Target, a MADF domain-containing protein from the aphid Macrosiphum euphorbiae: MDWSDKRCIQLIHLYQEHPILWDPTNFEYKLNKKKFDVWCAIAKDMNAEVVDIRKKMESLLTSFRRERQREGTTSGMGKDEVYHSQWFGFQSMQFLNDKFKPRKTKNTETTSTKDVSITIV

Starting nanobody: QVQLVESGGGLVQAGGSLRLSCAASGRTEFINDMGWFRQAPGKEREFVAVVEVFLGITDYAHSVKGRFTISRDNAKNTVYLQMNSLKPEDTAVYYCAVDVMGYEDNEFAYWGQGTQVTVSS

Co-folded model of the target and the binder:
């Protein structure tokens, strides 16, 4: 499948519509069968394979994390010195802002369940 | 199917450090979580740490929080467990495990053979 910016934006919007895939506070977030069914539905809507859309979405998430970090690094500067991302997916992926945290510390307290925190690596 | 190979176990004095590695091979494209469990003699296997592959979300058992760090190398399909400030009660066989999409909810589908960690007083 060819990944134009348009096709990438379509994937981002479908991903956003399914919090089970990206929101650790979703009550079904740990249900791998349901997550798989959602990926299959997205793949069907896009006429693509699950493997391919997962790989692309992972790549988009990686790019988004890097662009967020670049803006965050410059946020304490004067207005004219702040980096503003021109990456095509940046605005479409803003719904993930609450889900990313600064670099994980050793003192994060969690239960035995998978935590709501996203580790930026 | 997914094959898991652990390494890095051994004997270490209390207060010391070890780093465990687990390399995944085979059909790795559907791995959702990679994690570590441990089993001491006469005890049930217990959760240690997990990282969600897609978003990088981590979680830890309370007993290891602040001392252990899980991380992943996406390019190598390898997960690491950095174990610092080791205590005799950390002595166990450590197992790598992966969860895959489409497998039973809240269960890990594939397990390594285990690596012994022994922490002496």
């Amino acid at each position: 499948m060819d990944w134009s910016d348009k096709r990438c934006i379509q994937l981002i919007h479908l991903y956003q519509e399914h919090p089970i895939l990206w929101d650790p506070t979703n009550f079904e977030y740990k249900l791998n069968k349901k997550k798989f069914d959602v990926w299959c539905a997205i793949a069907k809507d896009m006429n693509a394979e699950v493997v391919d859309i997962r790989k692309k979405m992972e790549s988009l998430l990686t790019s988004f994390r890097r662009e967020r970090q670049r803006e965050g690094t410059t946020s304490g500067m004067g207005k004219d010195e702040v980096y503003h991302s021109q990456w095509f997916g940046f605005q479409s992926m803003q719904f993930l802002n609450d889900k990313f945290k600064p670099r994980k510390t050793k003192n994060t307290e969690t239960t035995s369940t998978k935590d709501v925190s996203i580790t930026i690596v | 199917q997914v094959q898991l190979v652990e390494s890095g176990g051994g004997l270490v004095q209390a207060g010391g450090s070890l780093r465990l590695s687990c390399a995944a091979s085979g059909r790795t494209e559907f791995i959702n979580d990679m994690g570590w469990f441990r089993q001491a003699p006469g005890k049930e296997r217990e959760f240690v740490a997990v990282v969600e592959v897609f978003l990088g979300i981590t979680d830890y058992a309370h007993s290891v929080k602040g001392r252990f760090t899980i991380s992943r190398d996406n390019a190598k399909n390898t997960v690491y467990l950095q174990m610092n400030s080791l205590k005799p009660e950390d002595t166990a066989v450590y197992y790598c495990a992966v969860d895959v999409m489409g497998y039973e909810d809240n269960e890990f589908a594939y397990w390594g053979q285990g690596t012994q960690v022994t922490v002496s007083s």

The site includes a helical surface of the target, with hydrophobic W22, F36, W39, V50, V51 and L61 beside polar N32, K33, R54, E58 and R65, along with nearby loops and a strand at S117 to T119. Residues are numbered sequentially along each chain, without an antibody numbering scheme. Every structure and change in binding here is computed by a model, and none is measured. Each round mutates the best design so far, called the reference.

Problem: Binder V50, in CDR2, has no lasting contact with the target. What does V50→M do?

Solution: The mutant scores level with the reference, which stays. Methionine finds no steady partner either, so its extra length seems to add nothing. The backbone hydrogen bond from binder G56 to target T119 is lost without evident cost.

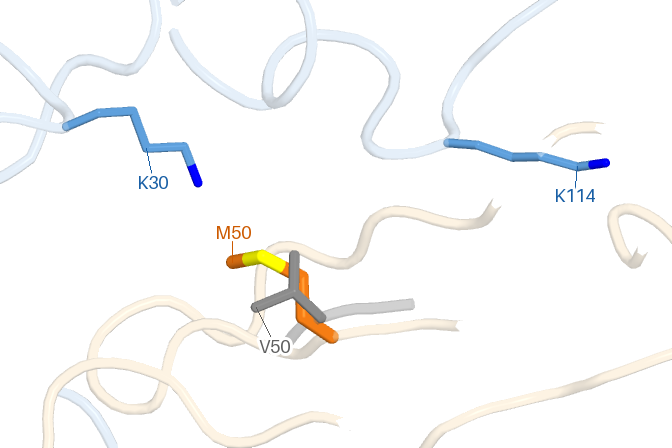
V50→M near target K30 and K114, with the old side chain gray, the new one orange and target residues blue. The close-ups each come from a single predicted structure, whose polar contacts are dashed; only those that persist from model to model count as bonds in the text.

Problem: In CDR1, binder N32 hydrogen-bonds to the target's own N32. How does N32→H fare?

Solution: Computed binding holds steady, and the mutation is not kept. Histidine rests against target N32 without the hydrogen bond, and the pose shifts, costing binder E104 its salt bridge to K33 but bringing binder F30 against R54. Gains and losses may cancel.

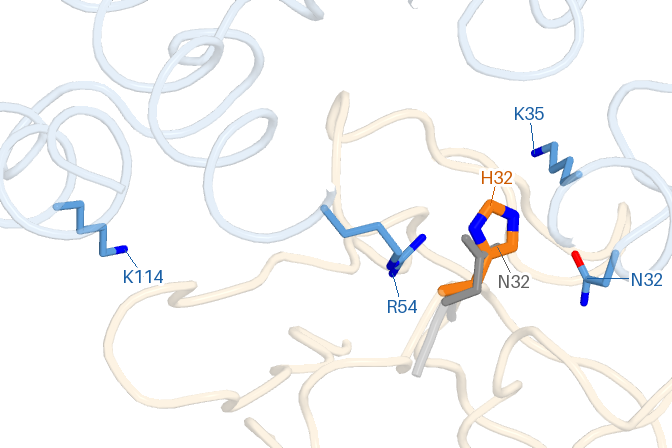
N32→H with target N32, K35, R54 and K114.

Problem: Binder M101, in CDR3, lies against target F36 and R54. What follows from M101→L?

Solution: The design is more likely to bind, by the model, and becomes the reference. Leucine keeps both partners and adds target K35. As the pose adjusts, binder E29 gains a backbone hydrogen bond to R54, although the bond between the two N32 residues is lost. A branched, less flexible side chain probably fits better between the aromatic ring and the hydrocarbon stems of lysine and arginine.

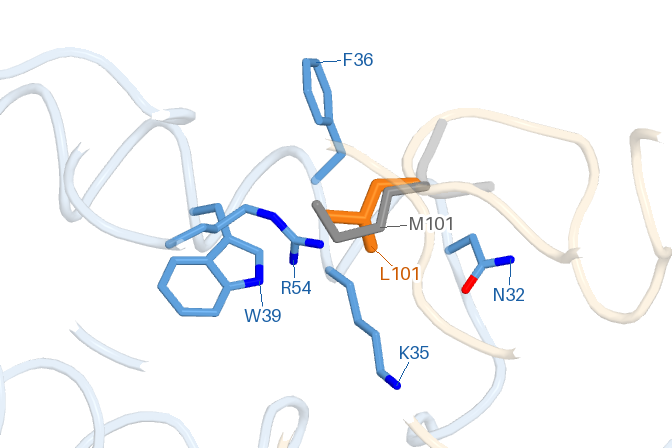
M101→L with target N32, K35, F36, W39 and R54.

Problem: Binder Y103, in CDR3, only grazes target N32 and K33. Does Y103→D matter?

Solution: It is computed to be neutral, so the reference stands. Aspartate is just as peripheral and forms no salt bridge with K33, though a shift in pose restores the hydrogen bond between the N32 residues.

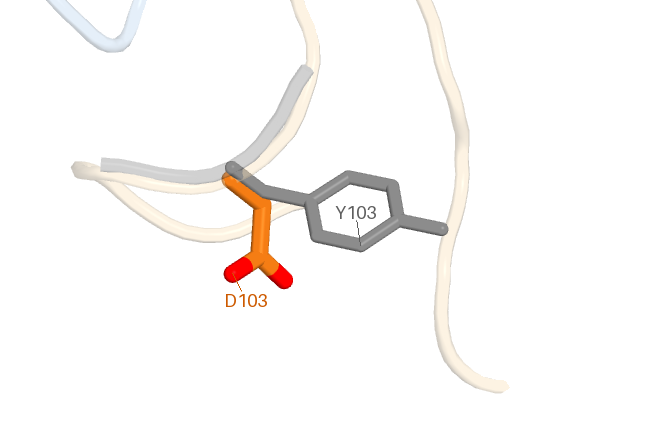
Y103→D, with no target residue close enough to be drawn.

Problem: Binder F30, in CDR1, sits against target F36, V50, V51 and R54. What happens with F30→N?

Solution: Computed binding goes down, and phenylalanine stays. Asparagine merely brushes R54, and the pose moves. A small polar amide is likely a poor cover for this largely hydrophobic patch.

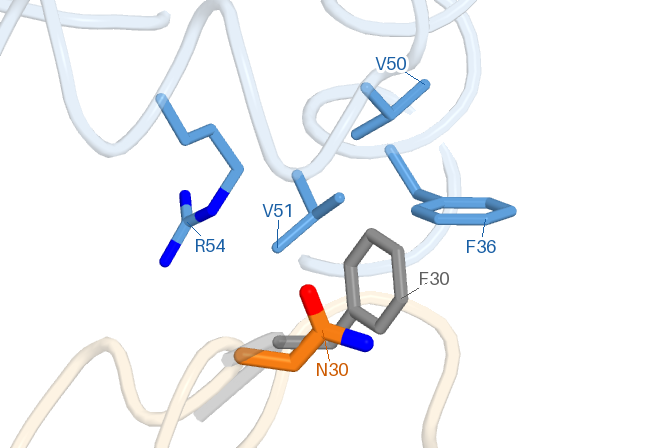
F30→N with target F36, V50, V51 and R54.

Problem: Binder I31, in CDR1, hydrogen-bonds through its backbone to target R54. D105, in CDR3, touches target L31 and hydrogen-bonds to the backbone of N32 and K33. What comes of I31→Q/D105→E?

Solution: The pair scores below the reference and is dropped. Glutamine preserves the backbone bond, but E105 has no stable contact, and binder E104 loses its salt bridge to K33. The longer acid may overshoot the backbone groups that aspartate reaches, though neither mutation is tested alone.

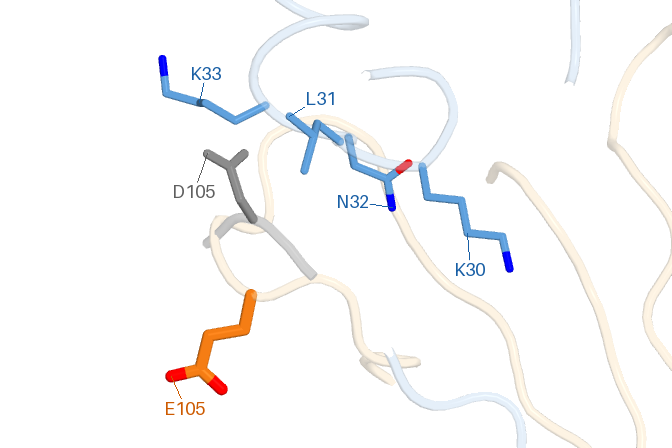
D105→E with target K30, L31, N32 and K33.

Problem: Binder E29, in CDR1, touches target V51 and makes a backbone hydrogen bond to R54. How does E29→S compare?

Solution: The model finds it about as likely to bind, and E29 remains. Serine still meets V51 but lacks the bond to R54, suggesting that neither this bond nor the negative charge is essential.

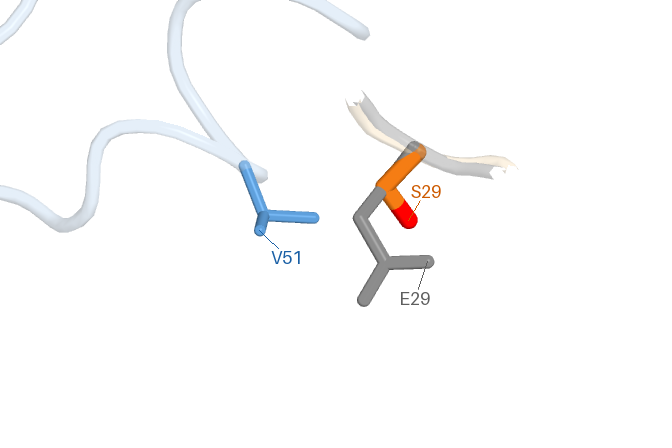
E29→S beside target V51.

Problem: Binder E29 meets target V51 and R54, while L55, in CDR2, nestles against W22, L61 and F100 and bonds through its backbone to R65. What about E29→F/L55→D?

Solution: This is computed to be strongly unfavorable and is discarded. The model cannot place the binder with confidence, so there are no new contacts to read. Burying a carboxylate among hydrophobic residues is a plausible cause, but the bulky F29 could contribute.

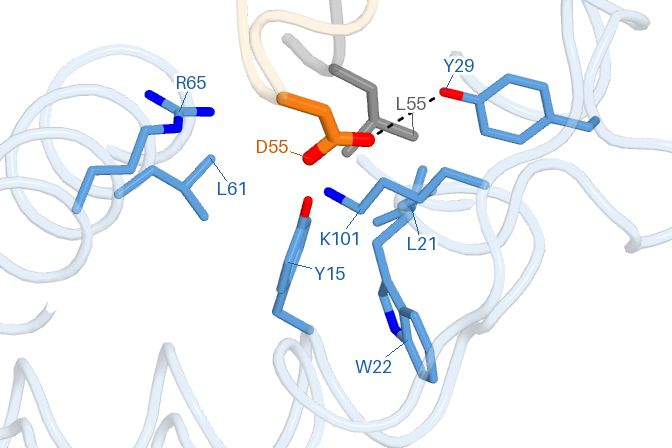
L55→D with target residues including W22, L61 and R65.

Problem: Binder G56, in CDR2, is in faint contact with target R65. In CDR3, D99 hydrogen-bonds to target N32, and N106 skims K30, L31 and V121. What is the effect of G56→L/D99→T/N106→D?

Solution: Computed binding goes up, and all three enter the reference. In a shifted pose, L56 lies against R65 and D106 against K30, while T99 only brushes target N32. Leucine supplies surface that glycine lacks, and an acid suits a neighboring lysine, but the credit cannot be divided.

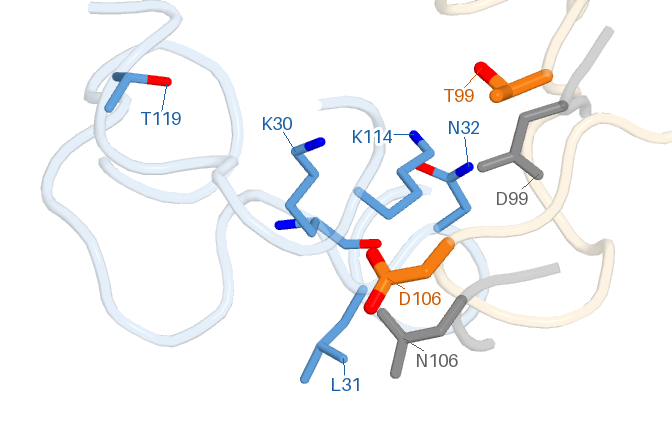
N106→D and D99→T with target K30, L31, N32, K114 and T119.

Problem: Binder I57, in CDR2, rests on target P24, and L101 contacts N32, K35, F36 and R54. Where does I57→E/L101→F lead?

Solution: The design scores far below the reference and is set aside. Glutamate keeps little contact with P24. F101 reaches target W39 but leaves N32, and binder F30 slips off V50 and R54. The larger ring may push its neighbors out of place, and losing isoleucine's hydrophobic contact may also hurt.

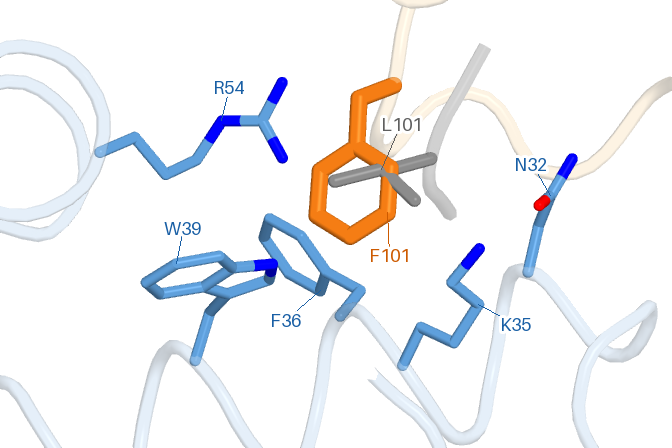
L101→F with target N32, K35, F36, W39 and R54.

Problem: Binder F54, in CDR2, contacts target W39, R54, M57, E58 and L61, with a backbone bond to R65. Binder I31 bonds to R54, and L101 lies by F36. What does I31→R/F54→W/L101→F yield?

Solution: By the model, it is much less likely to bind, and the reference is unchanged. No reliable pose emerges. Larger rings may crowd the surface around W39, and arginine could be repelled by target R54, but these effects cannot be separated.

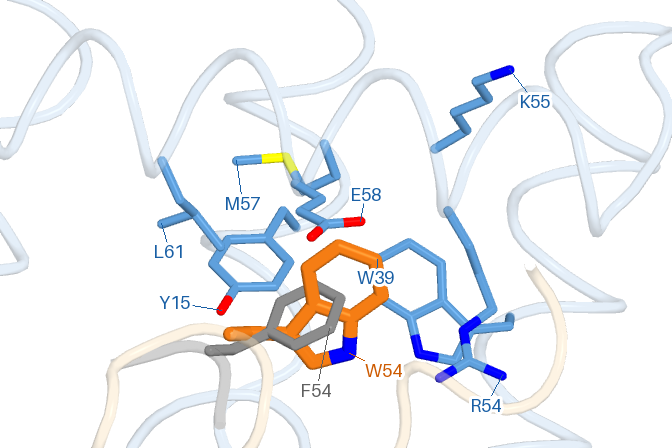
F54→W with target residues including W39, R54, E58 and L61.

Problem: Binder F54 spreads across target W39, R54, M57, E58 and L61, whereas V100, in CDR3, hardly meets target N32. How does F54→L/V100→K turn out?

Solution: It scores above the reference and replaces it. L54 touches less of the target, keeping W39, E58 and the backbone bond to R65, and K100 stays peripheral. The pose shifts and the two N32 residues hydrogen-bond again. A smaller residue at 54 may let the loops settle better, but the contacts do not show which mutation helps.

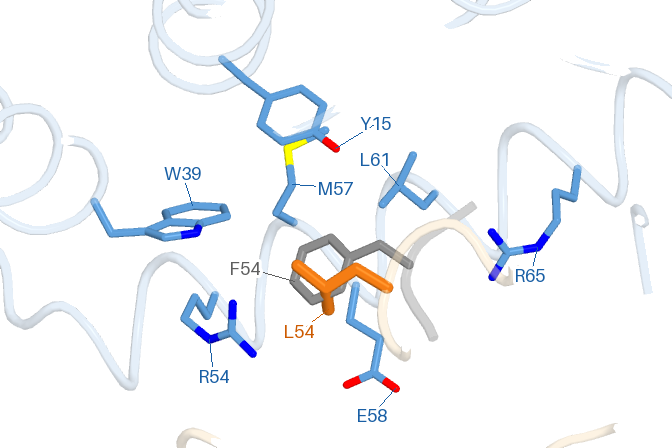
F54→L with target residues including W39, E58, L61 and R65.

Problem: Binder I31 has its backbone bond to target R54, L56 lies on R65, and G102, in CDR3, lightly touches N32, K33 and F36. What results from I31→F/L56→I/G102→N?

Solution: The model rates the combination unfavorable, and it is not carried forward. I56 still meets R65 and N102 now contacts F36, but F31 loses the bond to R54 and binder D106 leaves K30. Bulk at 31 or the loss of a flexible glycine could explain the altered pose.

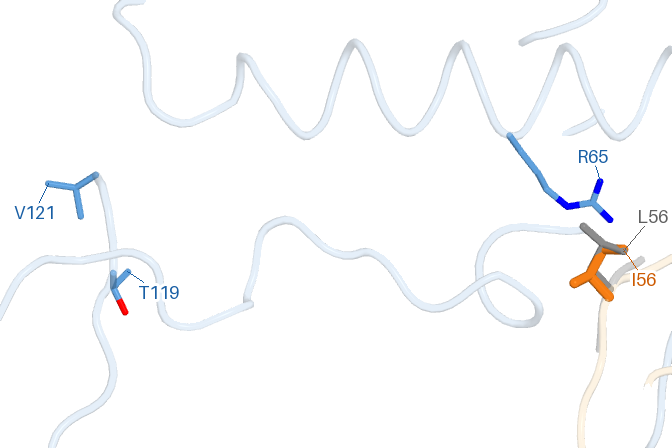
L56→I with target R65, T119 and V121.

Problem: Binder D33, in CDR1, grazes target N32, L56 contacts R65, and T99 now hydrogen-bonds to target N32. What does the model make of D33→T/L56→S/T99→Y?

Solution: Computed binding goes down sharply, so the reference holds. The binder's placement is too uncertain to assign contacts. Tyrosine may be too large beside target N32, and serine offers R65 less surface, though both explanations are tentative.

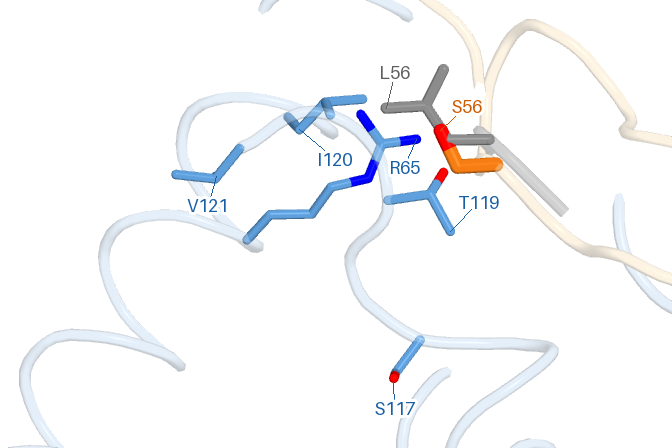
L56→S with target R65, S117, T119, I120 and V121.

Problem: In the current reference, neither Y103 nor E107 of the binder's CDR3 stays in contact with the target. Does Y103→D/E107→K change anything?

Solution: It scores about even, and neither mutation is adopted. D103 brushes target N32 and K33, and K107 has no steady partner. These positions are probably too far from the target for charge to matter much.

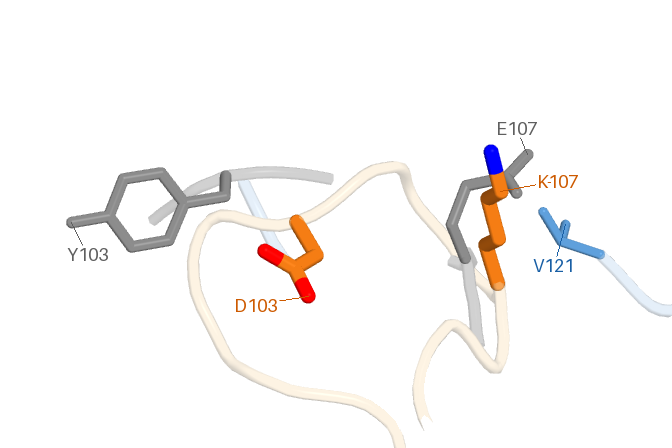
Y103→D and E107→K, with target V121.

Problem: Binder D33 scarcely reaches target N32, and Y103 has no lasting partner. What happens with D33→F/Y103→D?

Solution: Computed binding is essentially unchanged, and the reference stays. F33 settles against target Y29 and K30, while D103 remains marginal. Binder N32 gains a hydrogen bond to K35, but binder D106 loses K30, so the new contacts may simply replace old ones.

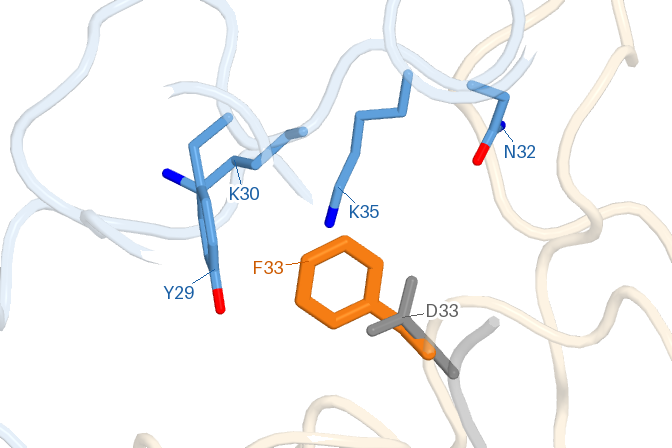
D33→F with target Y29, K30, N32 and K35.

The best design overall is the reference from round 12, carrying F54→L/G56→L/D99→T/V100→K/M101→L/N106→D. It scores far above the starting nanobody, and its interface is predicted with confidence.

Final sequence: QVQLVESGGGLVQAGGSLRLSCAASGRTEFINDMGWFRQAPGKEREFVAVVEVLLLITDYAHSVKGRFTISRDNAKNTVYLQMNSLKPEDTAVYYCAVTKLGYEDDEFAYWGQGTQVTVSS

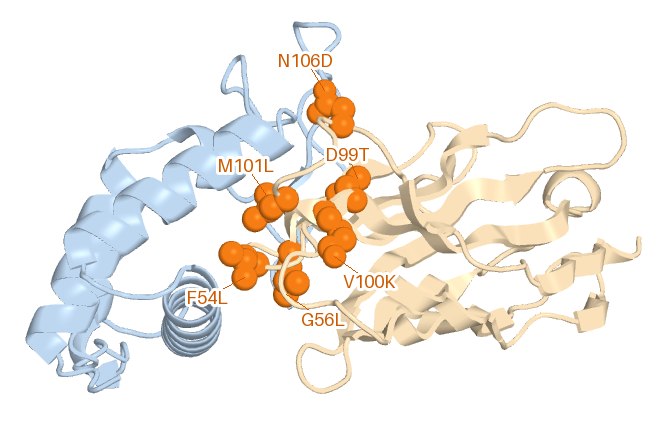
The whole final complex, with the target pale blue, the binder pale orange and side chains that differ from the start as orange spheres.

The predictions favor hydrophobic side chains of well-matched size. Single mutations give the clearest evidence: phenylalanine at binder 30 covers target F36, V50 and V51, and leucine at 101 fits against K35, F36 and R54. Combined mutations point less firmly to an aliphatic CDR2, with L54 on target W39 and E58, L55 on W22 and L61, L56 on R65, and I57 on P24 and I118.

Polar contacts surround this core. Binder N32 and T99 hydrogen-bond to target N32, and D106 lies against K30. The binder's backbone bonds to target R54 from position 31, to R65 from 54 and to the S117 strand from 58. In the framework, R72 and K65 form salt bridges with target E58 and D115. Binder positions 50, 103 and 107 appear tolerant but offer no predicted gain in these rounds.

The predictions argue against a small polar residue at binder 30. With the caution that each appears only alongside other mutations, they also disfavor acids at 55 and 57, larger rings at 54, 99 and 101, a longer acid at 105, and replacing I31. Added contacts alone do not ensure better computed binding, and fit seems to matter more than bulk.